The target was a ribosomal protein of the L7Ae family, from Clostridia.

Target sequence: MKPDKVLSLLGLSKKAGKIESGNFCVEKAVKAGKAYLVLIANDASANTKKDIENMCSYYEVPWKFYGDKDSLGTAIGNEYRVCVALTDEGFAKAIEKLL

Starting nanobody, numbered sequentially along its chain: EVQLVESGGGVVQPGRSLRLSCAASGFSISYYYLHWVRQAPGKGLEWIGYIRSLGSTDYNPSLKSLVTISRDDSTNTLYLQMNSLRAEDTAIYYCAKAPRGRGGSTDVGAFDYWGKGTLVTVSS

Modelled complex:
Amino acid sequence: MKPDKVLSLLGLSKKAGKIESGNFCVEKAVKAGKAYLVLIANDASANTKKDIENMCSYYEVPWKFYGDKDSLGTAIGNEYRVCVALTDEGFAKAIEKLL
Amino acid sequence: EVQLVESGGGVVQPGRSLRLSCAASGFSISYYYLHWVRQAPGKGLEWIGYIRSLGSTDYNPSLKSLVTISRDDSTNTLYLQMNSLRAEDTAIYYCAKAPRGRGGSTDVGAFDYWGKGTLVTVSS
Repeated sequence: MKPDKVLSLLGLSKKAGKIESGNFCVEKAVKAGKAYLVLIANDASANTKKDIENMCSYYEVPWKFYGDKDSLGTAIGNEYRVCVALTDEGFAKAIEKLL
Repeated sequence: EVQLVESGGGVVQPGRSLRLSCAASGFSISYYYLHWVRQAPGKGLEWIGYIRSLGSTDYNPSLKSLVTISRDDSTNTLYLQMNSLRAEDTAIYYCAKAPRGRGGSTDVGAFDYWGKGTLVTVSS
């Protein structure tokens, strides 16, 4: 049972109120300039991946693929999530260093 | 605390090149648009260019052939390379940070943090 540091930081980000999850809330955060980093589940559909990548490129927000829908959702206390957005620079930087 | 500190200015001969540095602290430069601006003696502020958060650049068309903006994310440092310097390039050179969501504006009034500047004098 190895701790996943990225998933642990997502849990802390949720507790701190510094994470958005799911397509709608992530899109809103990206368009408002509040998202510092977007993580996309590796098992998201091709259309979902393309839509999120295109949006993040347009708004100049870095993104990475990480985990899967189950692990992203579980890390923040949900069943599954296709994507999450970090809305705090410190959490985003800490997570990026691990990727 | 957000800080920007320019360096690399000094006296340089016409026709030469110079690279300025801007050391950033208190934030990660990869998340923001970062700008270079200059002010010649007795003149207003002139926007030089910016680097976007994902790394692409854009420049004042009148300066585009003379300047290149780059950054090193590992050292959190922004750079301005200037080539073929002329007497009219004598100025105080500033780096500036734009807030999230307003990074693409060339209006210097939109920038939330500025360095103190570094003086470049082009003189024979």

Every structure here was computed, and every binding outcome was inferred from those predictions rather than measured.

The first trial put phenylalanine in place of the binder's Tyr31, in CDR1. The tyrosine lay against the target's Tyr36, Pro62, Glu89 and Glu96, and hydrogen-bonded to Glu96 and the Lys93 backbone. Predicted binding was reduced relative to the starting design, and the variant had no reliable placement on the target. Since phenylalanine retains the ring, the missing hydroxyl was the likely cause.

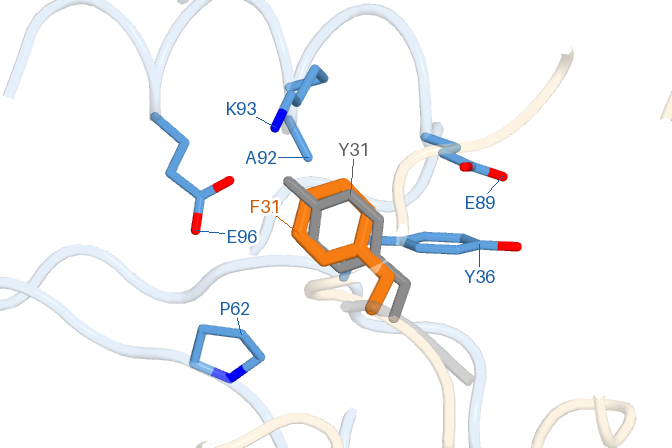
Phenylalanine (new, orange) in place of Tyr31 (old, gray), with target residues in blue, including Tyr36, Lys93 and Glu96. Here and below, any dashes link polar atoms that lie close in one sampled model; a bond that most other predictions lack is treated as absent in the text.

The second trial, again on the starting design, put lysine in place of the same Tyr31. The predicted effect was negative, and the binding geometry was uncertain. Lysine might have paired with the nearby target glutamates, but a flexible charged chain apparently could not substitute for a broad ring.

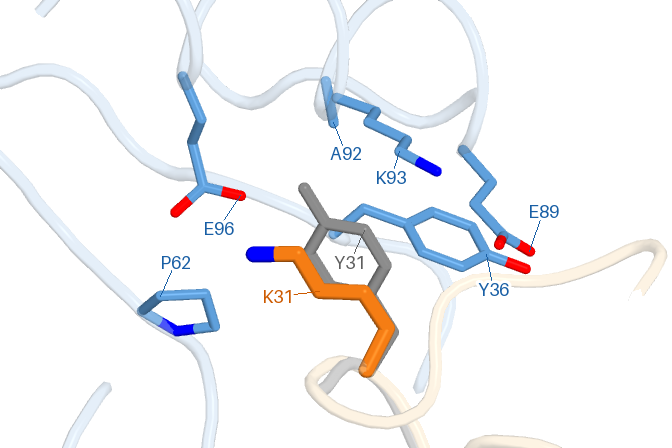
Lysine in place of Tyr31, overlaid on the earlier pose near target Glu89 and Glu96.

Threonine in place of Tyr31 came next. It was expected to hurt, and no dependable complex emerged. Threonine's hydroxyl probably sat too close to the backbone to reach the tyrosine's partners. Together, these replacements suggested that the position needed both the ring and the hydroxyl at its tip.

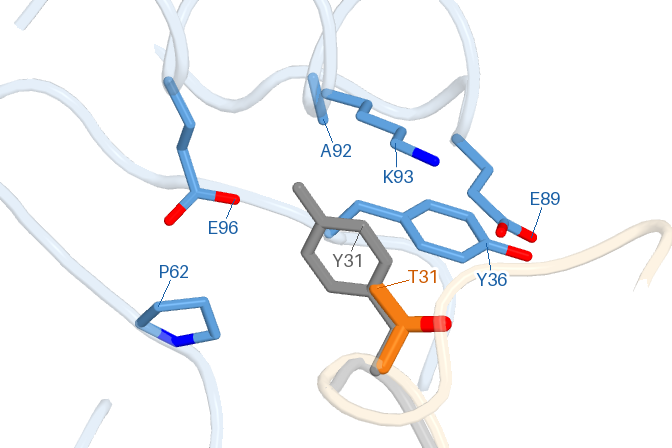
Threonine in place of Tyr31, overlaid on the earlier pose near target Tyr36, Lys93 and Glu96.

The fourth trial put leucine in place of Ser56, a CDR2 residue that only grazed Glu60 in a target loop. Predicted binding was sharply reduced, with no clear docking arrangement. So slight a contact did not explain the loss, though leucine may have crowded or reshaped CDR2.

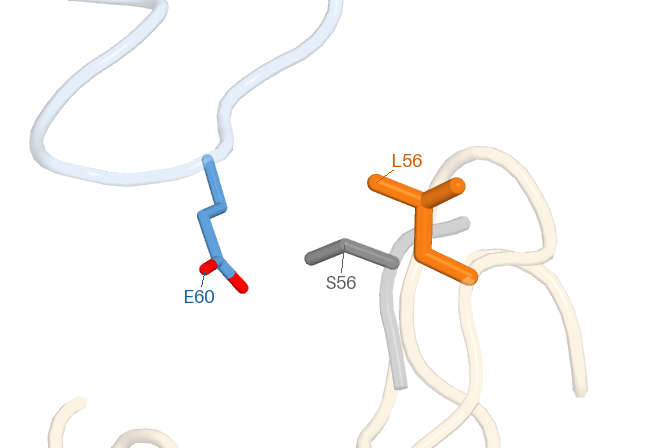
Leucine in place of Ser56, beside target Glu60.

The fifth trial put alanine in place of Tyr33, in CDR1, whose ring rested on the target's Glu60. This was predicted to be advantageous, and the variant became the running best. Ala33 made no lasting target contact, but the binder's Ser53 now pressed against Glu60. Removing the ring may have let CDR2 settle closer.

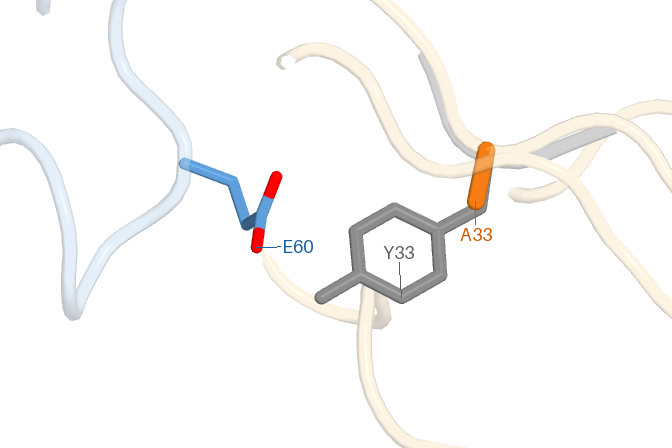
Alanine in place of Tyr33, beside target Glu60.

With Ala33 carried forward, the sixth trial put proline in place of Ser53, which both touched the target's Glu60 and hydrogen-bonded to its backbone. Predicted binding was essentially unchanged, so serine stayed. Proline kept the packing without the hydrogen bond, while the binder's Arg102 gained contact with the target's Tyr59. The bond seemed either dispensable or compensated.

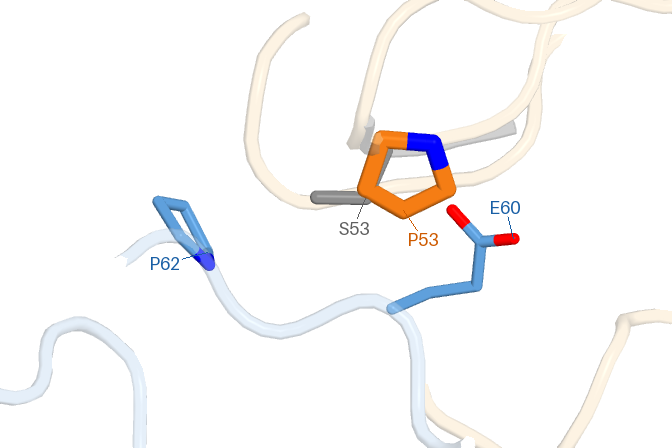
Proline in place of Ser53, with target Glu60 and Pro62.

The seventh trial put lysine in place of Arg100, in CDR3. The arginine lay along the target's Tyr36 and hydrogen-bonded to the Ala35 backbone. The replacement was predicted to be tolerated, with no clear gain, and was not retained. Lysine reproduced both contacts, presumably because it also carries a positive hydrogen-bond donor on a long stem.

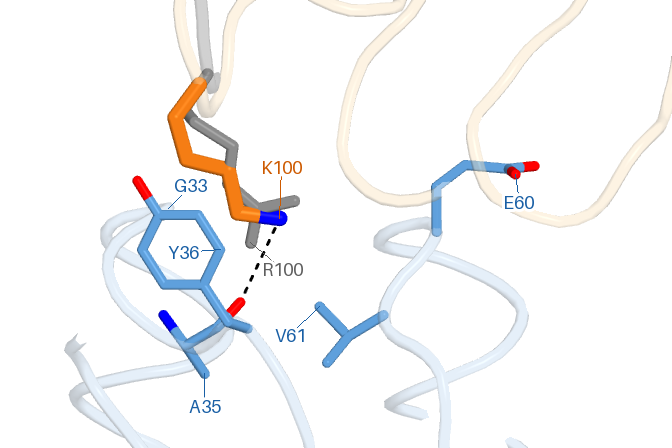
Lysine in place of Arg100, with target Gly33, Ala35 and Tyr36.

The eighth trial combined phenylalanine in place of Tyr31, glycine in place of Ser53 and isoleucine in place of Arg100. On the target, the tyrosine had hydrogen-bonded to Ala92, Lys93 and Glu96, the serine to Glu60 and the arginine to Ala35. The predicted effect was strongly negative, and the binder could not be placed with confidence. Losing hydrogen bonds from all three binding loops was a plausible cause, although the share of each replacement was unknown.

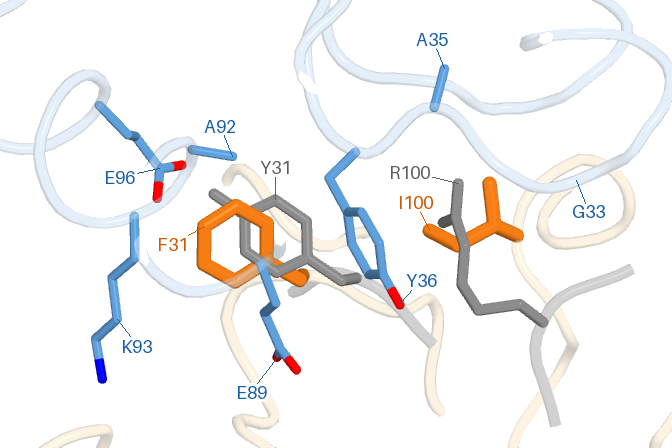
Phenylalanine in place of Tyr31 and isoleucine in place of Arg100, with target Ala35, Tyr36, Lys93 and Glu96.

The ninth trial put phenylalanine in place of Tyr32, a CDR1 residue hydrogen-bonded to Glu89 on a target helix. This was predicted to be damaging. The new ring only brushed the target's Tyr36 and Glu89, and the binder's Ser53 lost its packing against Glu60. The hydroxyl probably tethered the ring to the carboxylate, steadying other contacts as well.

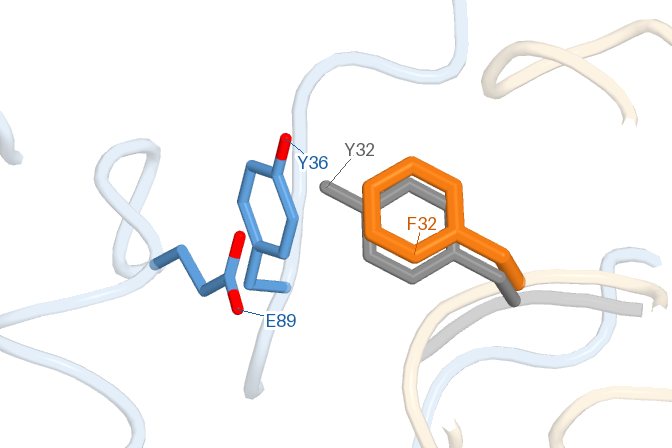
Phenylalanine in place of Tyr32, with target Tyr36 and Glu89.

The tenth trial put leucine in place of Arg100, the partner of the target's Ala35 and Tyr36. Predicted binding was greatly reduced, and the modelled complex was unreliable. Unlike lysine, leucine offers neither charge nor a side-chain donor for a backbone carbonyl, so hydrophobic bulk alone appeared insufficient.

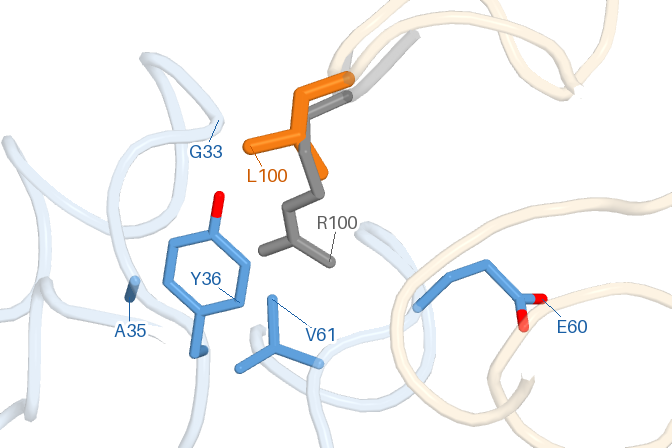
Leucine in place of Arg100, overlaid on the earlier pose near target Ala35 and Tyr36.

The eleventh trial combined methionine in place of Leu34, proline in place of Ser53 and serine in place of Arg102. Ser53 engaged the target's Glu60, whereas Leu34 in CDR1 and Arg102 in CDR3 had no persistent target contact. Predicted binding was improved, and all three replacements joined Ala33 in the running best. Pro53 rested against Glu60, while Met34 and Ser102 found no steady partner. Because proline alone had been neutral, the gain probably involved one or both of the others, perhaps through loop conformation. The contacts did not reveal how.

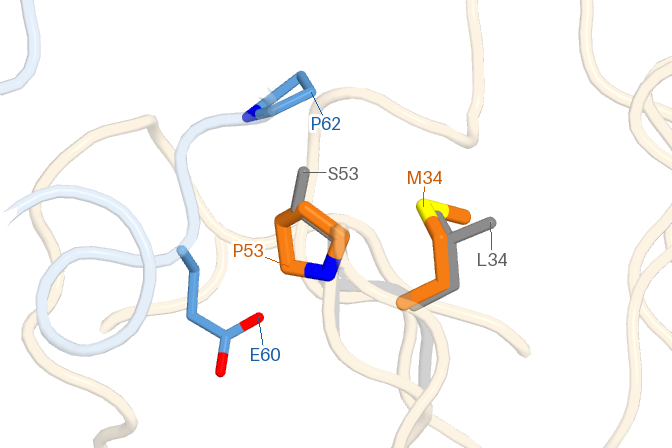
Proline in place of Ser53 and methionine in place of Leu34, with target Glu60 and Pro62.

On this background, the twelfth trial repeated lysine in place of Arg100, which still met the target's Ala35 backbone and Tyr36. Predicted binding was again about unchanged, and arginine stayed. Lysine preserved both interactions, strengthening the inference that either long, basic side chain could serve.

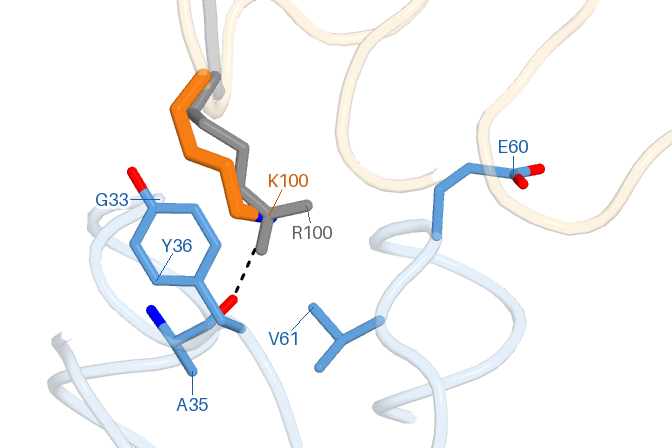
Lysine in place of Arg100, near target Ala35 and Tyr36.

The thirteenth trial put threonine in place of Leu54, in CDR2. The leucine nestled among the target's Ser57, Glu60 and Pro62, and its backbone hydrogen-bonded to Glu60. The replacement was expected to hurt badly, and no convincing bound arrangement was found. Shorter and more polar, threonine probably covered this patch poorly.

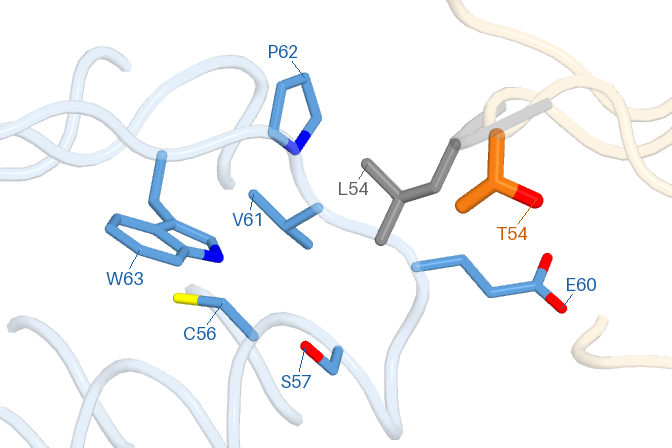
Threonine in place of Leu54, with target Ser57, Glu60 and Pro62.

The fourteenth trial put tryptophan in place of Phe27, a CDR1 residue in glancing contact with the target's Glu89. The predicted effect was negative. Tryptophan likewise only skimmed Glu89, although the binder's Ser28 gained packing against the target's Lys93. These contacts left the loss unexplained; the larger ring may have disturbed CDR1 itself.

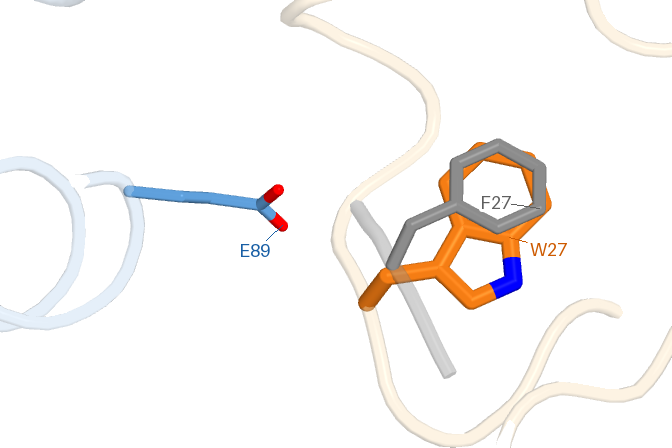
Tryptophan in place of Phe27, beside target Glu89.

The fifteenth trial put tyrosine in place of Ala33, returning the starting residue to a position that had no stable target contact. This was expected to help, and the variant became the running best. The ring once more lay against the target's Glu60. The contrast with the fifth trial suggested that its value depended on the intervening replacements, possibly on Pro53, which touched the same glutamate, though no variant isolated that link.

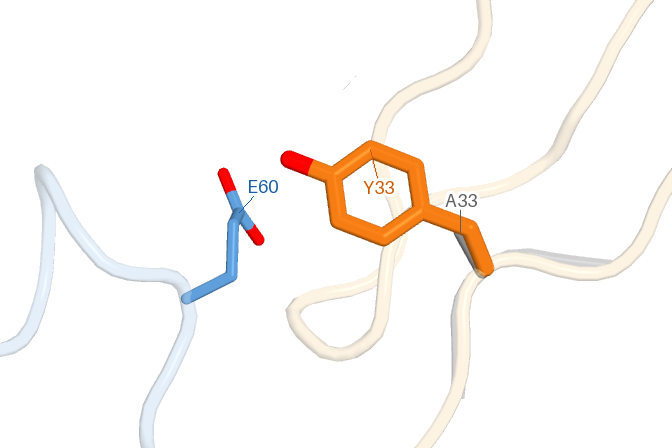
Tyrosine in place of Ala33, beside target Glu60.

The sixteenth trial put arginine in place of Tyr32, which now hydrogen-bonded to the target's Tyr36 and Glu89 and also leaned on that glutamate. This was predicted to be severely damaging, and the binder's position became uncertain. Although arginine could in principle form a salt bridge there, the site seemed to require the shape and hydroxyl placement of tyrosine.

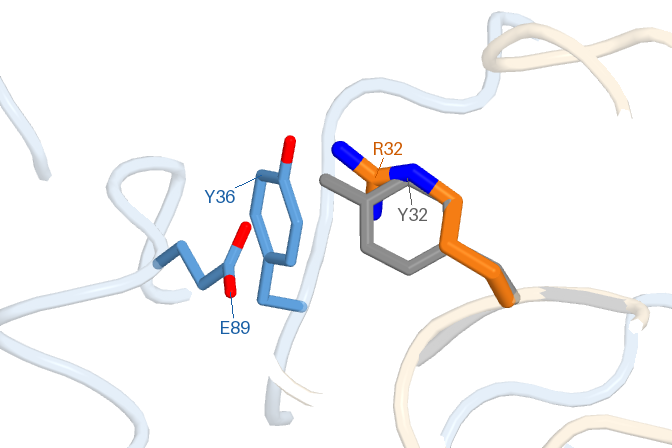
Arginine in place of Tyr32, overlaid on the earlier pose near target Tyr36 and Glu89.

The seventeenth trial put tryptophan in place of Leu54, still seated against the target's Ser57, Glu60 and Pro62. Predicted binding was much reduced, with no trustworthy geometry. The indole was probably too large for the space, which, alongside the threonine result, implied that fit mattered as well as hydrophobicity.

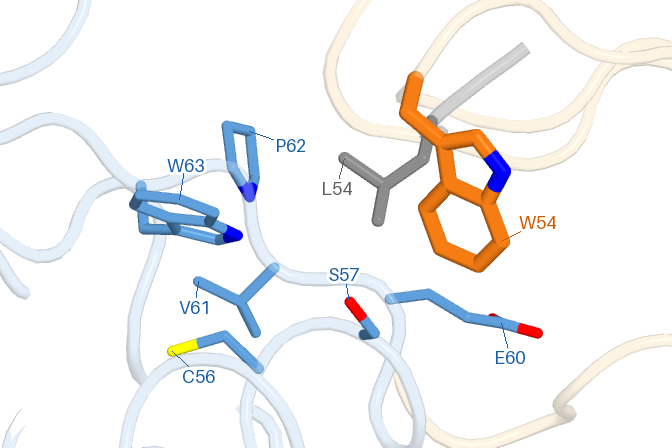
Tryptophan in place of Leu54, with target Ser57, Glu60, Pro62 and Trp63.

The eighteenth trial combined phenylalanine in place of Tyr31, lysine in place of Tyr32 and glycine in place of Arg100. All three old residues contacted the target's Tyr36; the tyrosines also reached its helix, and the arginine its Gly33 and Ala35 backbones. The predicted effect was strongly negative, and no well-defined complex resulted. The network around Tyr36 was probably dismantled, but no single replacement could be assigned the whole loss.

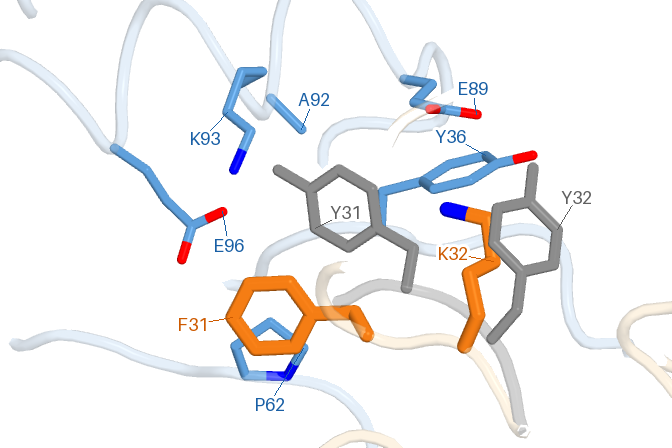
Phenylalanine in place of Tyr31 and lysine in place of Tyr32, overlaid on the earlier pose near target Tyr36, Glu89 and Glu96.

The nineteenth trial put aspartate in place of Leu54, at its contact with the target's Ser57, Glu60 and Pro62. This was predicted to be highly damaging, and the binding mode was unresolved. Aspartate likely gave up nonpolar packing while bringing a negative charge close to Glu60.

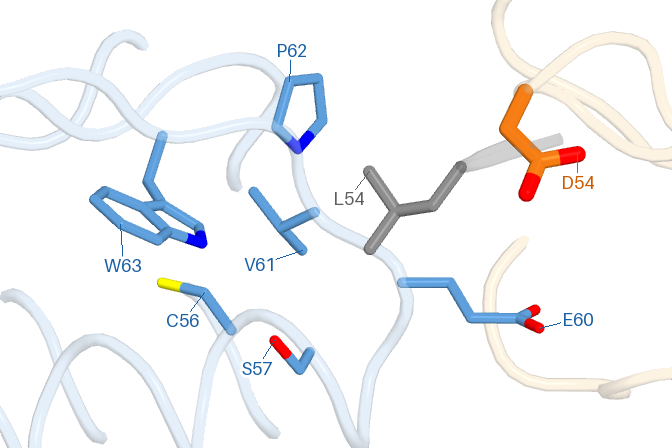
Aspartate in place of Leu54, with target Ser57, Glu60 and Pro62.

The best design overall came from the fifteenth trial. It differed from the start by methionine in place of Leu34, proline in place of Ser53 and serine in place of Arg102. Together these greatly improved predicted binding, and the interface was modelled with confidence.

Final sequence: EVQLVESGGGVVQPGRSLRLSCAASGFSISYYYMHWVRQAPGKGLEWIGYIRPLGSTDYNPSLKSLVTISRDDSTNTLYLQMNSLRAEDTAIYYCAKAPRGSGGSTDVGAFDYWGKGTLVTVSS

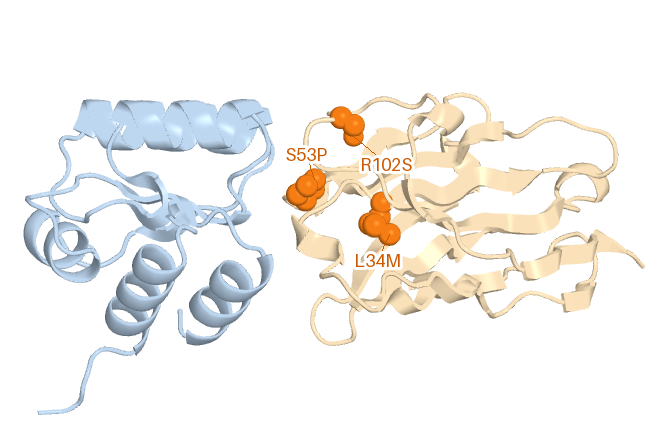
The final complex, with the target pale blue, the binder pale orange and side chains that differ from the start as orange spheres.

The predictions favored a binder with tyrosines at positions 31 and 32, their rings and hydroxyls engaging the target's Tyr36 and the helical face bearing Glu89, Lys93 and Glu96. At binder position 54 they favored leucine, a medium-sized nonpolar side chain, against the target's Ser57, Glu60 and Pro62. At position 100 they favored arginine or lysine, long enough to lie along the target's Tyr36 and donate a hydrogen bond to the adjacent loop backbone. The binder's Tyr33, Arg52 and Pro53 completed the packing around Glu60, with Tyr33 preferred over alanine only in the design carrying Met34, Pro53 and Ser102.

The predictions disfavored removing the hydroxyl at binder position 31 or 32, or trading either ring for a positive charge, despite the nearby glutamates. They also disfavored small polar, acidic or oversized residues at 54, a purely hydrophobic side chain at 100, and the added bulk of tryptophan at 27 or leucine at 56.